# Substitutions in a minibinder against a rubrerythrin diiron-binding domain-containing protein

Target, rubrerythrin diiron-binding domain-containing protein: MSHKLNMVNHEMIQEKIGEAIGLEMAAQNAVETLNSRGLLEKEQVEKLSKMKDEAGKQEDEMKELVEELTESDGFDSSKIEEKADETAEKVSQMMDTYLGEDPDTQEALEFLCLAEGGEVTHYEVLNSVAKEVKNKKFGTRVRSILAEEKRHLNLCTKLAKQNATSA

Starting binder: MSRRRFRRRKEALRRLLERYPDPEDYNEAYKGFAMILLEAESKEEMRELRDLFFGTIRENRRRARR

Here is the predicted structure of the unmutated complex.
């Protein structure tokens, strides 16, 4: 009965974990790159630097969990890492394309909204299937990070809305 | 790349923005758009999807201000 769903969900869960980690890496790089290009104002940098630090902790927490999942649930840590690196590289390409030749602060903030939206969605999917994972820490860790990612998306959206109304 | 796959992505984006047309739905719109954009196969596709997304959002804002 559930063995068909378990095999399909297992591979999908593995891919989503890798993508989530890659998006955490990409969010950190995006904040650094946008700041270094002078696209973020001082107050925005202060708030987004805290978000970047939190994304680094989330990346570490998920990577630690992956080591446990390899043993408890048979996930392939090498495939997860490969997917994370692939995702981080693709998001870097998305940023270059999204911003184009002469970006402004509004476009930079809107790109951060996209990156955090992807994070929230990945953790929502992982939460919806958490019962398929034997390791009990998985569900707890995913829900904790999901709450943080919702705050990050709300922060980015708030900054983009505030910037759009500034003269 | 394939025009057929790109048409499907544009249609998915159109359906997303029909579902979340209000400024208050922006978080949902951004979440969906991020997933569509991650599937884009070229820089040109990404640019066209971006232009469609924000062009639609700007039009929705103009309508809401009336």
């Amino acid at each position: 009965m559930s063995h068909k769903l378990n095999m399909v969900n297992h591979e999908m869960i593995q891919e989503k974990i890798g993508e989530a980690i890659g998006l955490e890496m990409a969010a950190q790089n995006a904040v650094e790159t946008l700041n270094s290009r002078g696209l973020l104002e001082k107050e925005q940098v202060e708030k987004l630097s805290k978000m970047k630090d939190e994304a680094g902790k989330q990346e570490d927490e998920m990577k630690e969990l992956v080591e446990e999942l390899t043993e408890s649930d048979g996930f392939d840590s090498s495939k997860i890492e490969e997917k994370a690196d692939e995702t981080a590289e693709k998001v870097s390409q998305m940023m270059d394309t999204y911003l184009g030749e002469d970006p402004d602060t509004q476009e930079a903030l809107e790109f951060l909204c996209l990156a955090e939206g992807g994070e929230v969605t990945h953790y929502e999917v992982l939460n919806s299937v958490a019962k398929e994972v034997k390791n009990k820490k998985f569900g707890t860790r995913v829900r904790s990070i999901l709450a943080e990612e919702k705050r990050h998306l709300n922060l980015c959206t708030k900054l983009a809305k505030q910037n759009a109304t500034s003269a | 790349m394939s025009r057929r796959r790109f048409r499907r992505r544009k249609e998915a984006l159109r359906r997303l923005l029909e579902r979340y047309p209000d400024p208050e739905d922006y978080n949902e719109a951004y979440k969906g758009f991020a997933m569509i954009l991650l599937e884009a196969e070229s820089k040109e596709e990404m640019r066209e999807l971006r232009d469609l997304f924000f062009g639609t959002i700007r039009e929705n804002r103009r309508r809401a201000r009336r």

All structures and outcomes here are computed predictions rather than measurements, and real binding may differ.

## Candidate 1

The binder takes Arg3 to Glu in helix 1 and Arg50 to Met in helix 3. The starting design cannot be placed reliably on the target, so neither arginine has assignable contacts. By prediction, this variant may well bind far more tightly, and it becomes the template for further substitutions.

Met50 lies against target Met94, Thr97 and Tyr98, while Glu3 makes no lasting contact. A flexible, nonpolar side chain probably suits this patch better than a charged one, though neither substitution is tested alone.

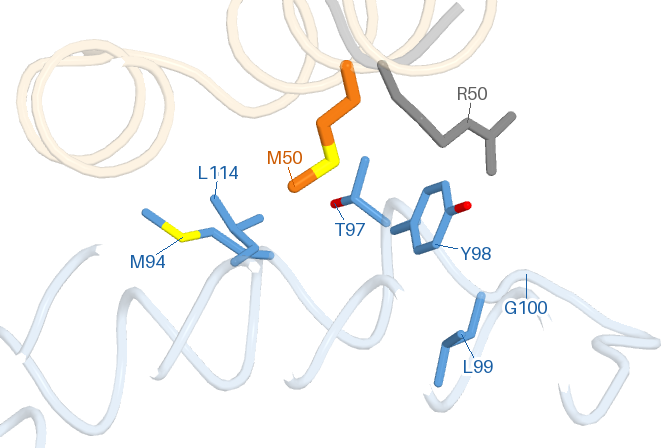
Arg50 to Met near target Met94, Thr97 and Tyr98, with the old side chain gray, the new one orange and target residues blue. These views use one predicted model apiece and draw its polar contacts as dashes; the text counts only contacts that most of the models share.

## Candidate 2

Helix 2 takes Asn27 to Leu and Met35 to Gln. Asn27 touches target Leu153 and Thr157 and hydrogen-bonds to Asn154 and Thr157; Met35 rests on target Thr121 and His122. This form is predicted to grip far less tightly, and the template stays.

No reliable binding mode remains. Leucine's side chain cannot hydrogen-bond, which may explain the loss, but Gln35 could contribute.

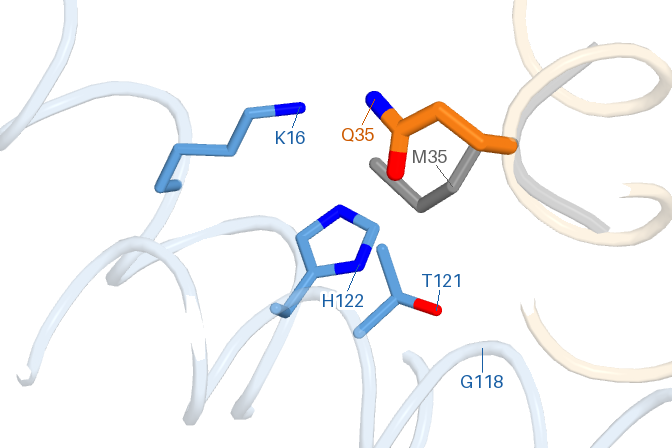
Met35 to Gln near target Thr121 and His122.

## Candidate 3

Helix 3 takes Phe54 to Tyr and Arg58 to Met. Phe54 sits against target Tyr98, Glu110 and Leu114, and Arg58 hydrogen-bonds to that tyrosine. The computed call is that binding is sharply down, so neither is kept.

Tyr54 retains target Tyr98 and Glu110 but loses Leu114, and Met58 finds no steady partner. Lost packing and the missing hydrogen bond may both matter.

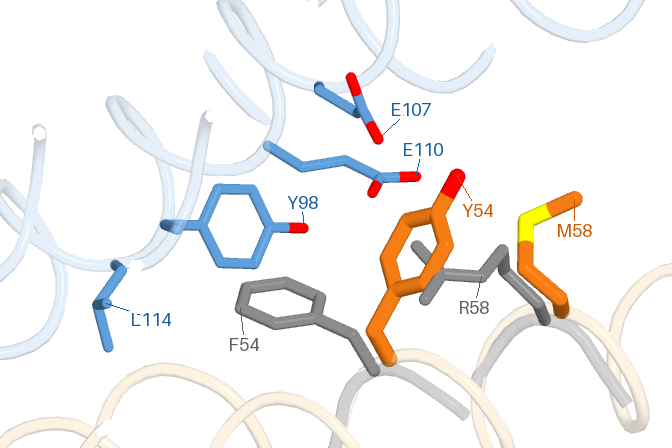
Phe54 to Tyr and Arg58 to Met near target Tyr98, Glu110 and Leu114.

## Candidate 4

Tyr26 to Val replaces a helix 2 residue with no consistent target contact. Following this substitution, the modelled complex is more stable, and Val26 enters the template.

Val26 meets target Thr157, and binder Leu37 now reaches target Leu114. The compact valine may let the helix settle more closely than the bulky ring allows.

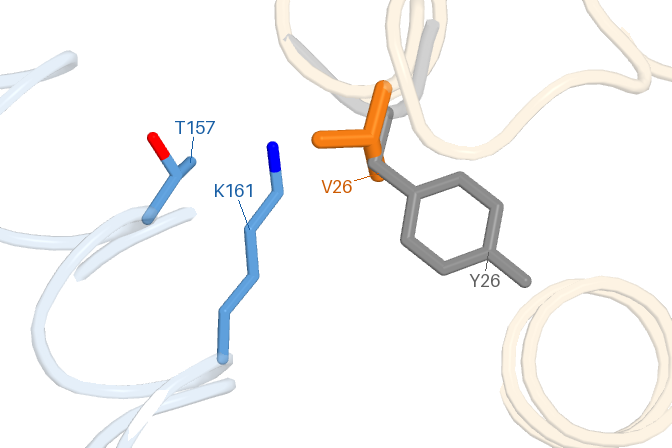
Tyr26 to Val near target Thr157 and Lys161.

## Candidate 5

Asn27 to Tyr comes with Tyr30 to Asn in helix 2. Asn27 touches target Leu153 and hydrogen-bonds to Asn154 and Thr157; Tyr30 covers target Cys113, Leu114 and Thr157. Should the binder carry both, its affinity is expected to fall steeply. The template stands.

The binder's placement becomes uncertain. The swap plausibly crowds a small polar site while stripping a ring from a largely nonpolar one.

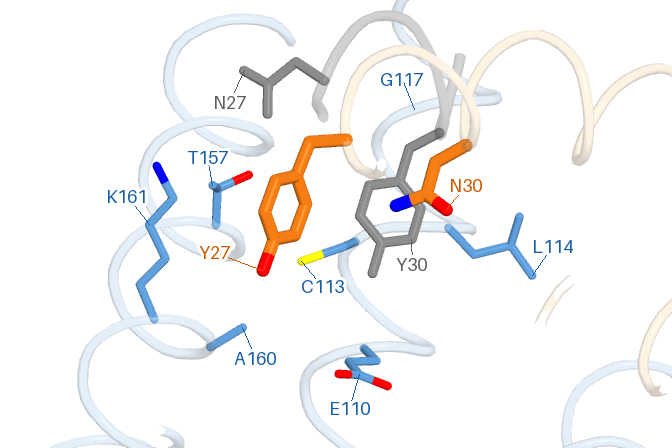
Asn27 to Tyr and Tyr30 to Asn near target Cys113, Leu114 and Thr157.

## Candidate 6

The substitutions are Met1 to Gly at the terminus and, in helix 2, Glu28 to Gln, Lys31 to Gln and Leu38 to Met. Met1 and Glu28 lack steady contacts. Lys31 touches target Gly117, Val120 and Leu153, with a backbone hydrogen bond to Thr121 and a salt bridge to Glu124. Leu38 touches target Met94 and makes a backbone hydrogen bond to Lys90. Against the template, this variant wins on predicted affinity, and all four carry forward.

Gln31 keeps only the packing, and Met38 only the backbone bond. Binder Phe54 picks up target Leu114, while binder Met35 leaves target His122. These contacts do not readily explain the gain.

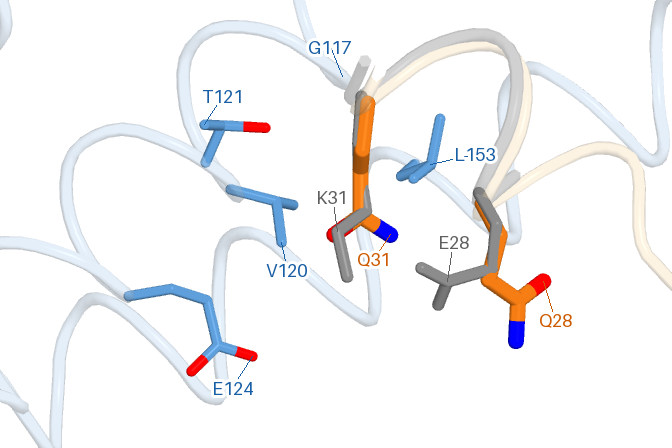
Lys31 to Gln and Glu28 to Gln, with target Val120, Glu124 and Leu153.

## Candidate 7

Asn27 to Ile is paired with Arg47 to Tyr. Asn27 engages target Leu153, Asn154 and Thr157, while Arg47 in helix 3 only grazes target Thr97. The prediction is that this variant may well bind far less tightly than the template, so it is dropped.

No dependable complex emerges. As with leucine, losing the amide's hydrogen bonds at position 27 is a likely cause, although Tyr47 is not ruled out.

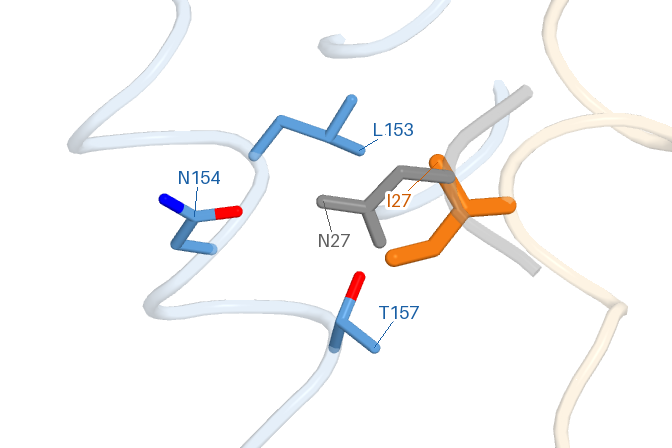
Asn27 to Ile near target Leu153, Asn154 and Thr157.

## Candidate 8

Asn27 to Met comes with Gln31 to Tyr, a helical turn away. Both old residues touch target Leu153; Asn27 also bonds to target Asn154 and Thr157, and Gln31 lies over target Gly117 and Val120. This form is expected to grip much less tightly and is not kept.

The binder has no clear seat. Methionine cannot replace the amide's bonds, and a ring at position 31 may be too bulky.

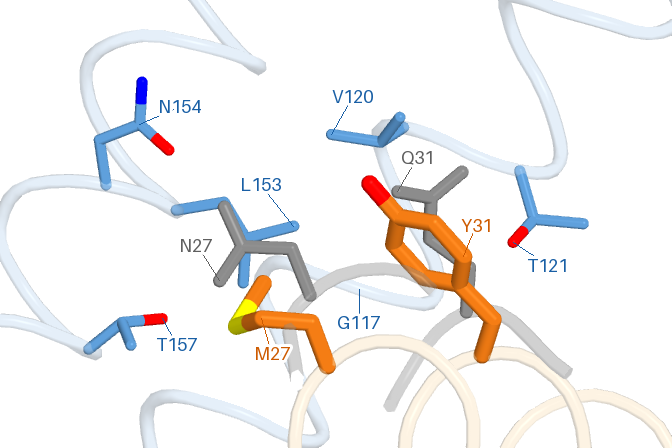
Gln31 to Tyr and Asn27 to Met near target Val120, Leu153 and Asn154.

## Candidate 9

This candidate combines Leu37 to Tyr, Ala40 to Gly, Met46 to Gln and Phe54 to Glu. Leu37 touches target Met94 and Leu114, and Ala40, in the loop between helices 2 and 3, makes a backbone hydrogen bond to target Lys90. Met46 meets target Lys90 and Met94; Phe54 meets target Tyr98, Glu110 and Leu114. The call is that predicted binding is far down, and the template stays.

New contacts cannot be assigned. Making several hydrophobic residues more polar probably spoils the packing, and Glu54 may repel target Glu110.

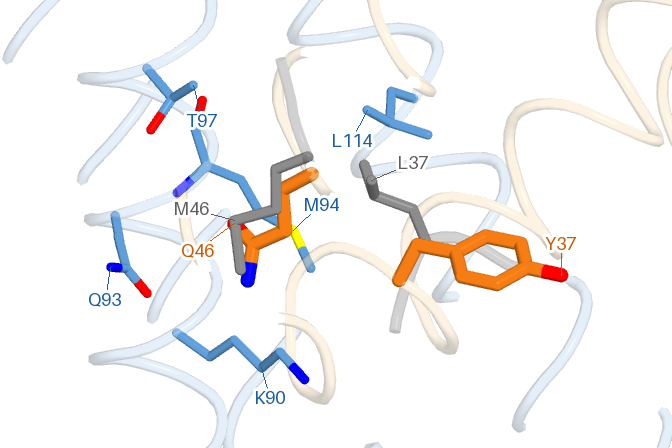
Leu37 to Tyr and Met46 to Gln, laid onto the template's pose, near target Lys90, Met94 and Leu114.

## Candidate 10

Lys43 to Val changes a helix 3 residue that leans on target Thr97. Following it, the computed complex is much less stable, so Lys43 remains.

Val43 touches target Gln93 instead. That small shift hardly explains so large a loss; valine's weaker preference for helices, or the missing charge, may contribute.

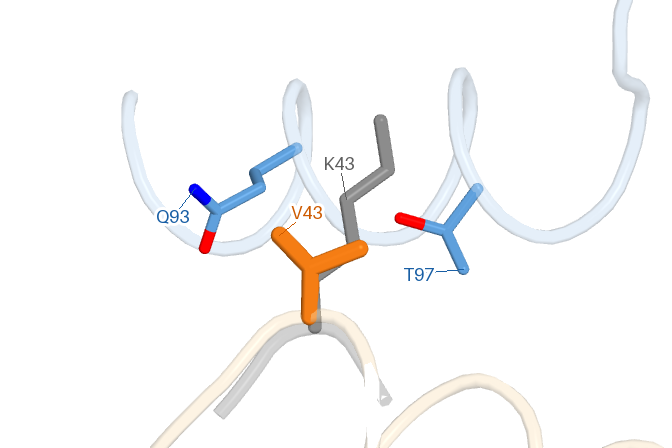
Lys43 to Val near target Gln93 and Thr97.

## Candidate 11

Gln31 to Glu comes with Arg65 to Ala. Gln31 touches target Gly117, Val120 and Leu153, and Arg65, near the end of helix 3, brushes target Thr165. Should the binder carry both, its affinity is predicted to rise. This becomes the template.

Glu31 rests on target Val120, Thr121 and Leu153, Ala65 has no steady contact, and binder Met38 gains target Thr87. Glu31 sits near the like charge of target Glu124, so charge pairing there does not explain the gain. Adjusted packing or removal of Arg65 might.

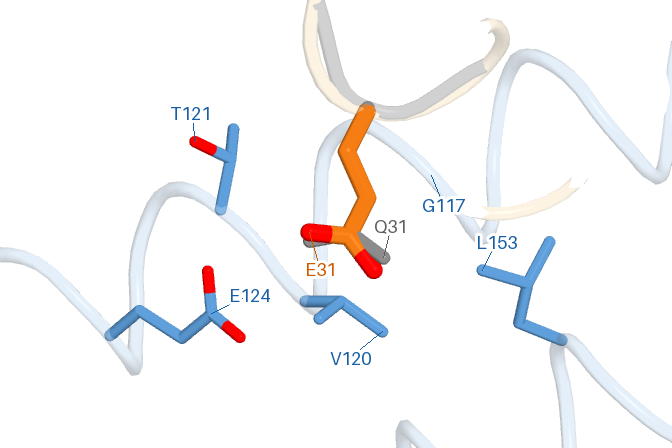
Gln31 to Glu near target Val120, Thr121, Glu124 and Leu153.

## Candidate 12

The substitutions are Leu37 to Phe, Glu39 to Leu, Arg47 to Glu and Arg58 to Asp. Leu37 contacts target Met94 and Leu114, Glu39 skims target Lys90, and Arg47 rests on target Thr97. Arg58 hydrogen-bonds to target Tyr98 and forms a salt bridge with Glu110. Against the template, this variant loses heavily on predicted affinity and is discarded.

Its position on the target is unresolved. Asp58 would put an acid near target Glu110, and Phe37 may crowd its site, but their effects cannot be separated from the others.

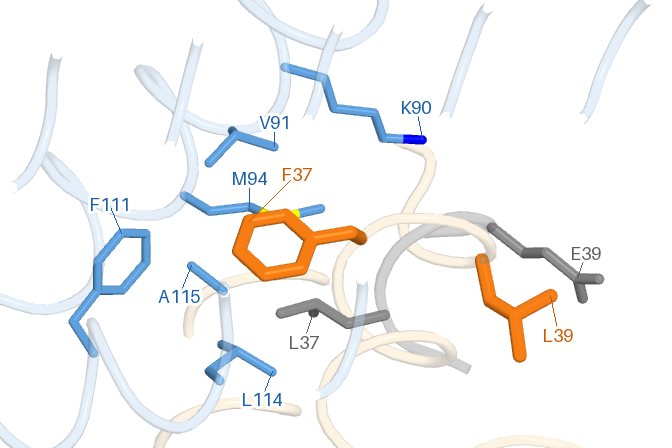
Leu37 to Phe and Glu39 to Leu, laid onto the template's pose, near target Lys90, Met94 and Leu114.

## Candidate 13

Glu31 to Asn joins Ala40 to Asp, Met50 to Phe and Arg58 to Tyr. Glu31 touches target Val120, Thr121 and Leu153, and Ala40 bonds to target Lys90. Met50 covers target Met94, Thr97 and Tyr98, while Arg58 engages target Tyr98 and Glu110. As modelled, the variant may well bind far less tightly, and the template stays.

The binder shifts. Asn31 hydrogen-bonds to target Thr121, but the other new residues find no steady partners. Binder Val26 and Tyr30 leave target Thr157, and Tyr30 also leaves target Leu114. Losing several anchors together probably unseats the helices.

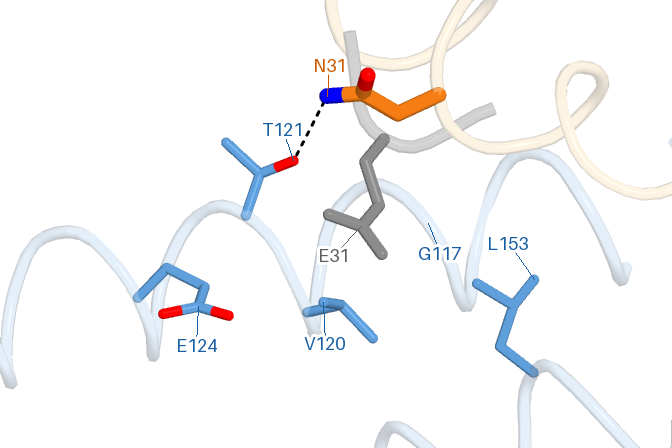
Glu31 to Asn near target Val120, Thr121 and Glu124.

## Candidate 14

This candidate carries Phe33 to Trp, Ala40 to Glu, Lys43 to Thr and Arg58 to Met. Phe33 in helix 2 touches target Leu114, and Lys43 lightly meets target Gln93 and Thr97. Ala40 bonds to target Lys90, and Arg58 to target Tyr98 and Glu110. This form's predicted grip is far weaker, and it is set aside.

No trustworthy arrangement results. Tryptophan may be too large, and Met58 again lacks arginine's polar interactions.

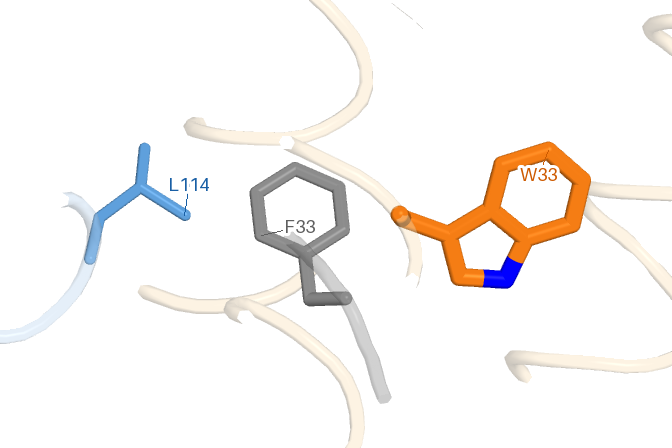
Phe33 to Trp, laid onto the template's pose, near target Leu114.

## Candidate 15

Tyr30 to Phe is paired with Met50 to Leu. Tyr30 lies on target Cys113, Leu114 and Thr157, and Met50 on target Met94, Thr97 and Tyr98. The computed call is that binding is steeply down, so neither carries forward.

Phe30 loses target Thr157 and Leu50 loses target Met94. Binder Val26 and Leu37 also part from target Thr157 and Leu114, respectively. Binder Glu31 gains a backbone hydrogen bond to target Thr121 and escapes Glu124, while binder Arg58 gains a salt bridge to target Glu107. The shorter side chains apparently sacrifice packing that these polar gains cannot replace.

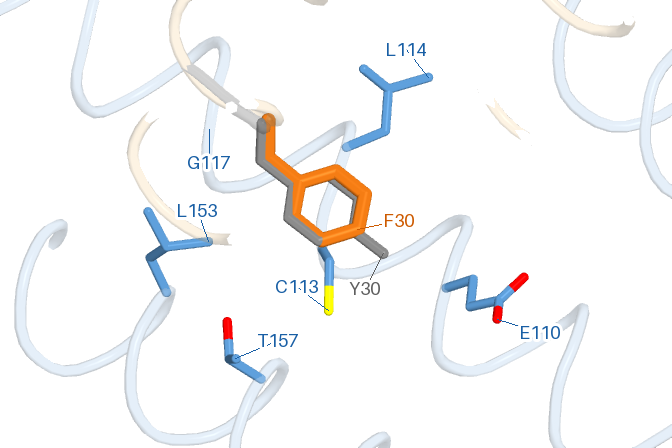
Tyr30 to Phe near target Cys113, Leu114 and Thr157.

## Candidate 16

The substitutions are Val26 to Phe, Asn27 to Met, Ala40 to Trp and Met50 to Ser. Val26 touches target Thr157; Asn27 engages target Leu153, Asn154 and Thr157; Ala40 bonds to target Lys90; and Met50 covers target Met94, Thr97 and Tyr98. Following these changes, the modelled complex is far less stable, and the template stands.

The binder finds no convincing position. Added bulk at 26 and 40, lost hydrogen bonds at 27 and reduced packing at 50 could each contribute.

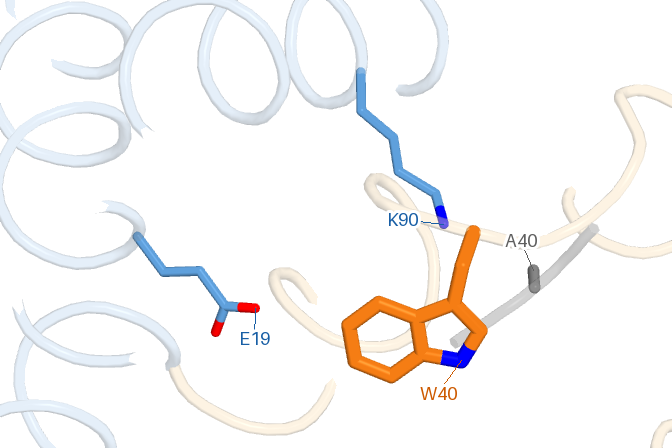
Ala40 to Trp, laid onto the template's pose, near target Glu19 and Lys90.

## What the predictions favor

Candidate 11 is the best design overall, with a confidently modelled interface and far better predicted binding than the start. It carries Met1 to Gly, Arg3 to Glu, Tyr26 to Val, Glu28 to Gln, Lys31 to Glu, Leu38 to Met, Arg50 to Met and Arg65 to Ala.

Final binder: GSERRFRRRKEALRRLLERYPDPEDVNQAYEGFAMILMEAESKEEMRELMDLFFGTIRENRRRAAR

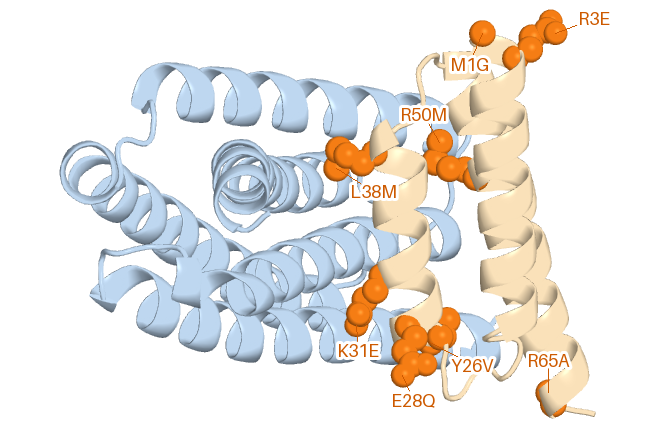
The whole final complex, with the target pale blue, the binder pale orange and side chains that differ from the start as orange spheres.

The predictions favor a close-fitting hydrophobic face on binder helices 2 and 3. Tyr30, Phe33, Leu37 and Phe54 gather around target Leu114, while binder Leu37, Met46 and Met50 cover target Met94. A compact valine at binder position 26 suits target Thr157, the only gain traced to a single substitution.

Around this face, they favor a small amide at position 27 for target Asn154 and Thr157, arginine at 58 for target Tyr98 and Glu110, and backbone hydrogen bonds from 38 and 40 to target Lys90. Position 31 accepts glutamine or glutamate and needs no salt bridge.

They disfavor valine at 43, nonpolar or aromatic residues at 27, removing Arg58 or Ala40, and changing the size or polarity of the hydrophobic face, even conservatively. Except for Val43, these cautions rest on combined substitutions, so each position's share remains an inference.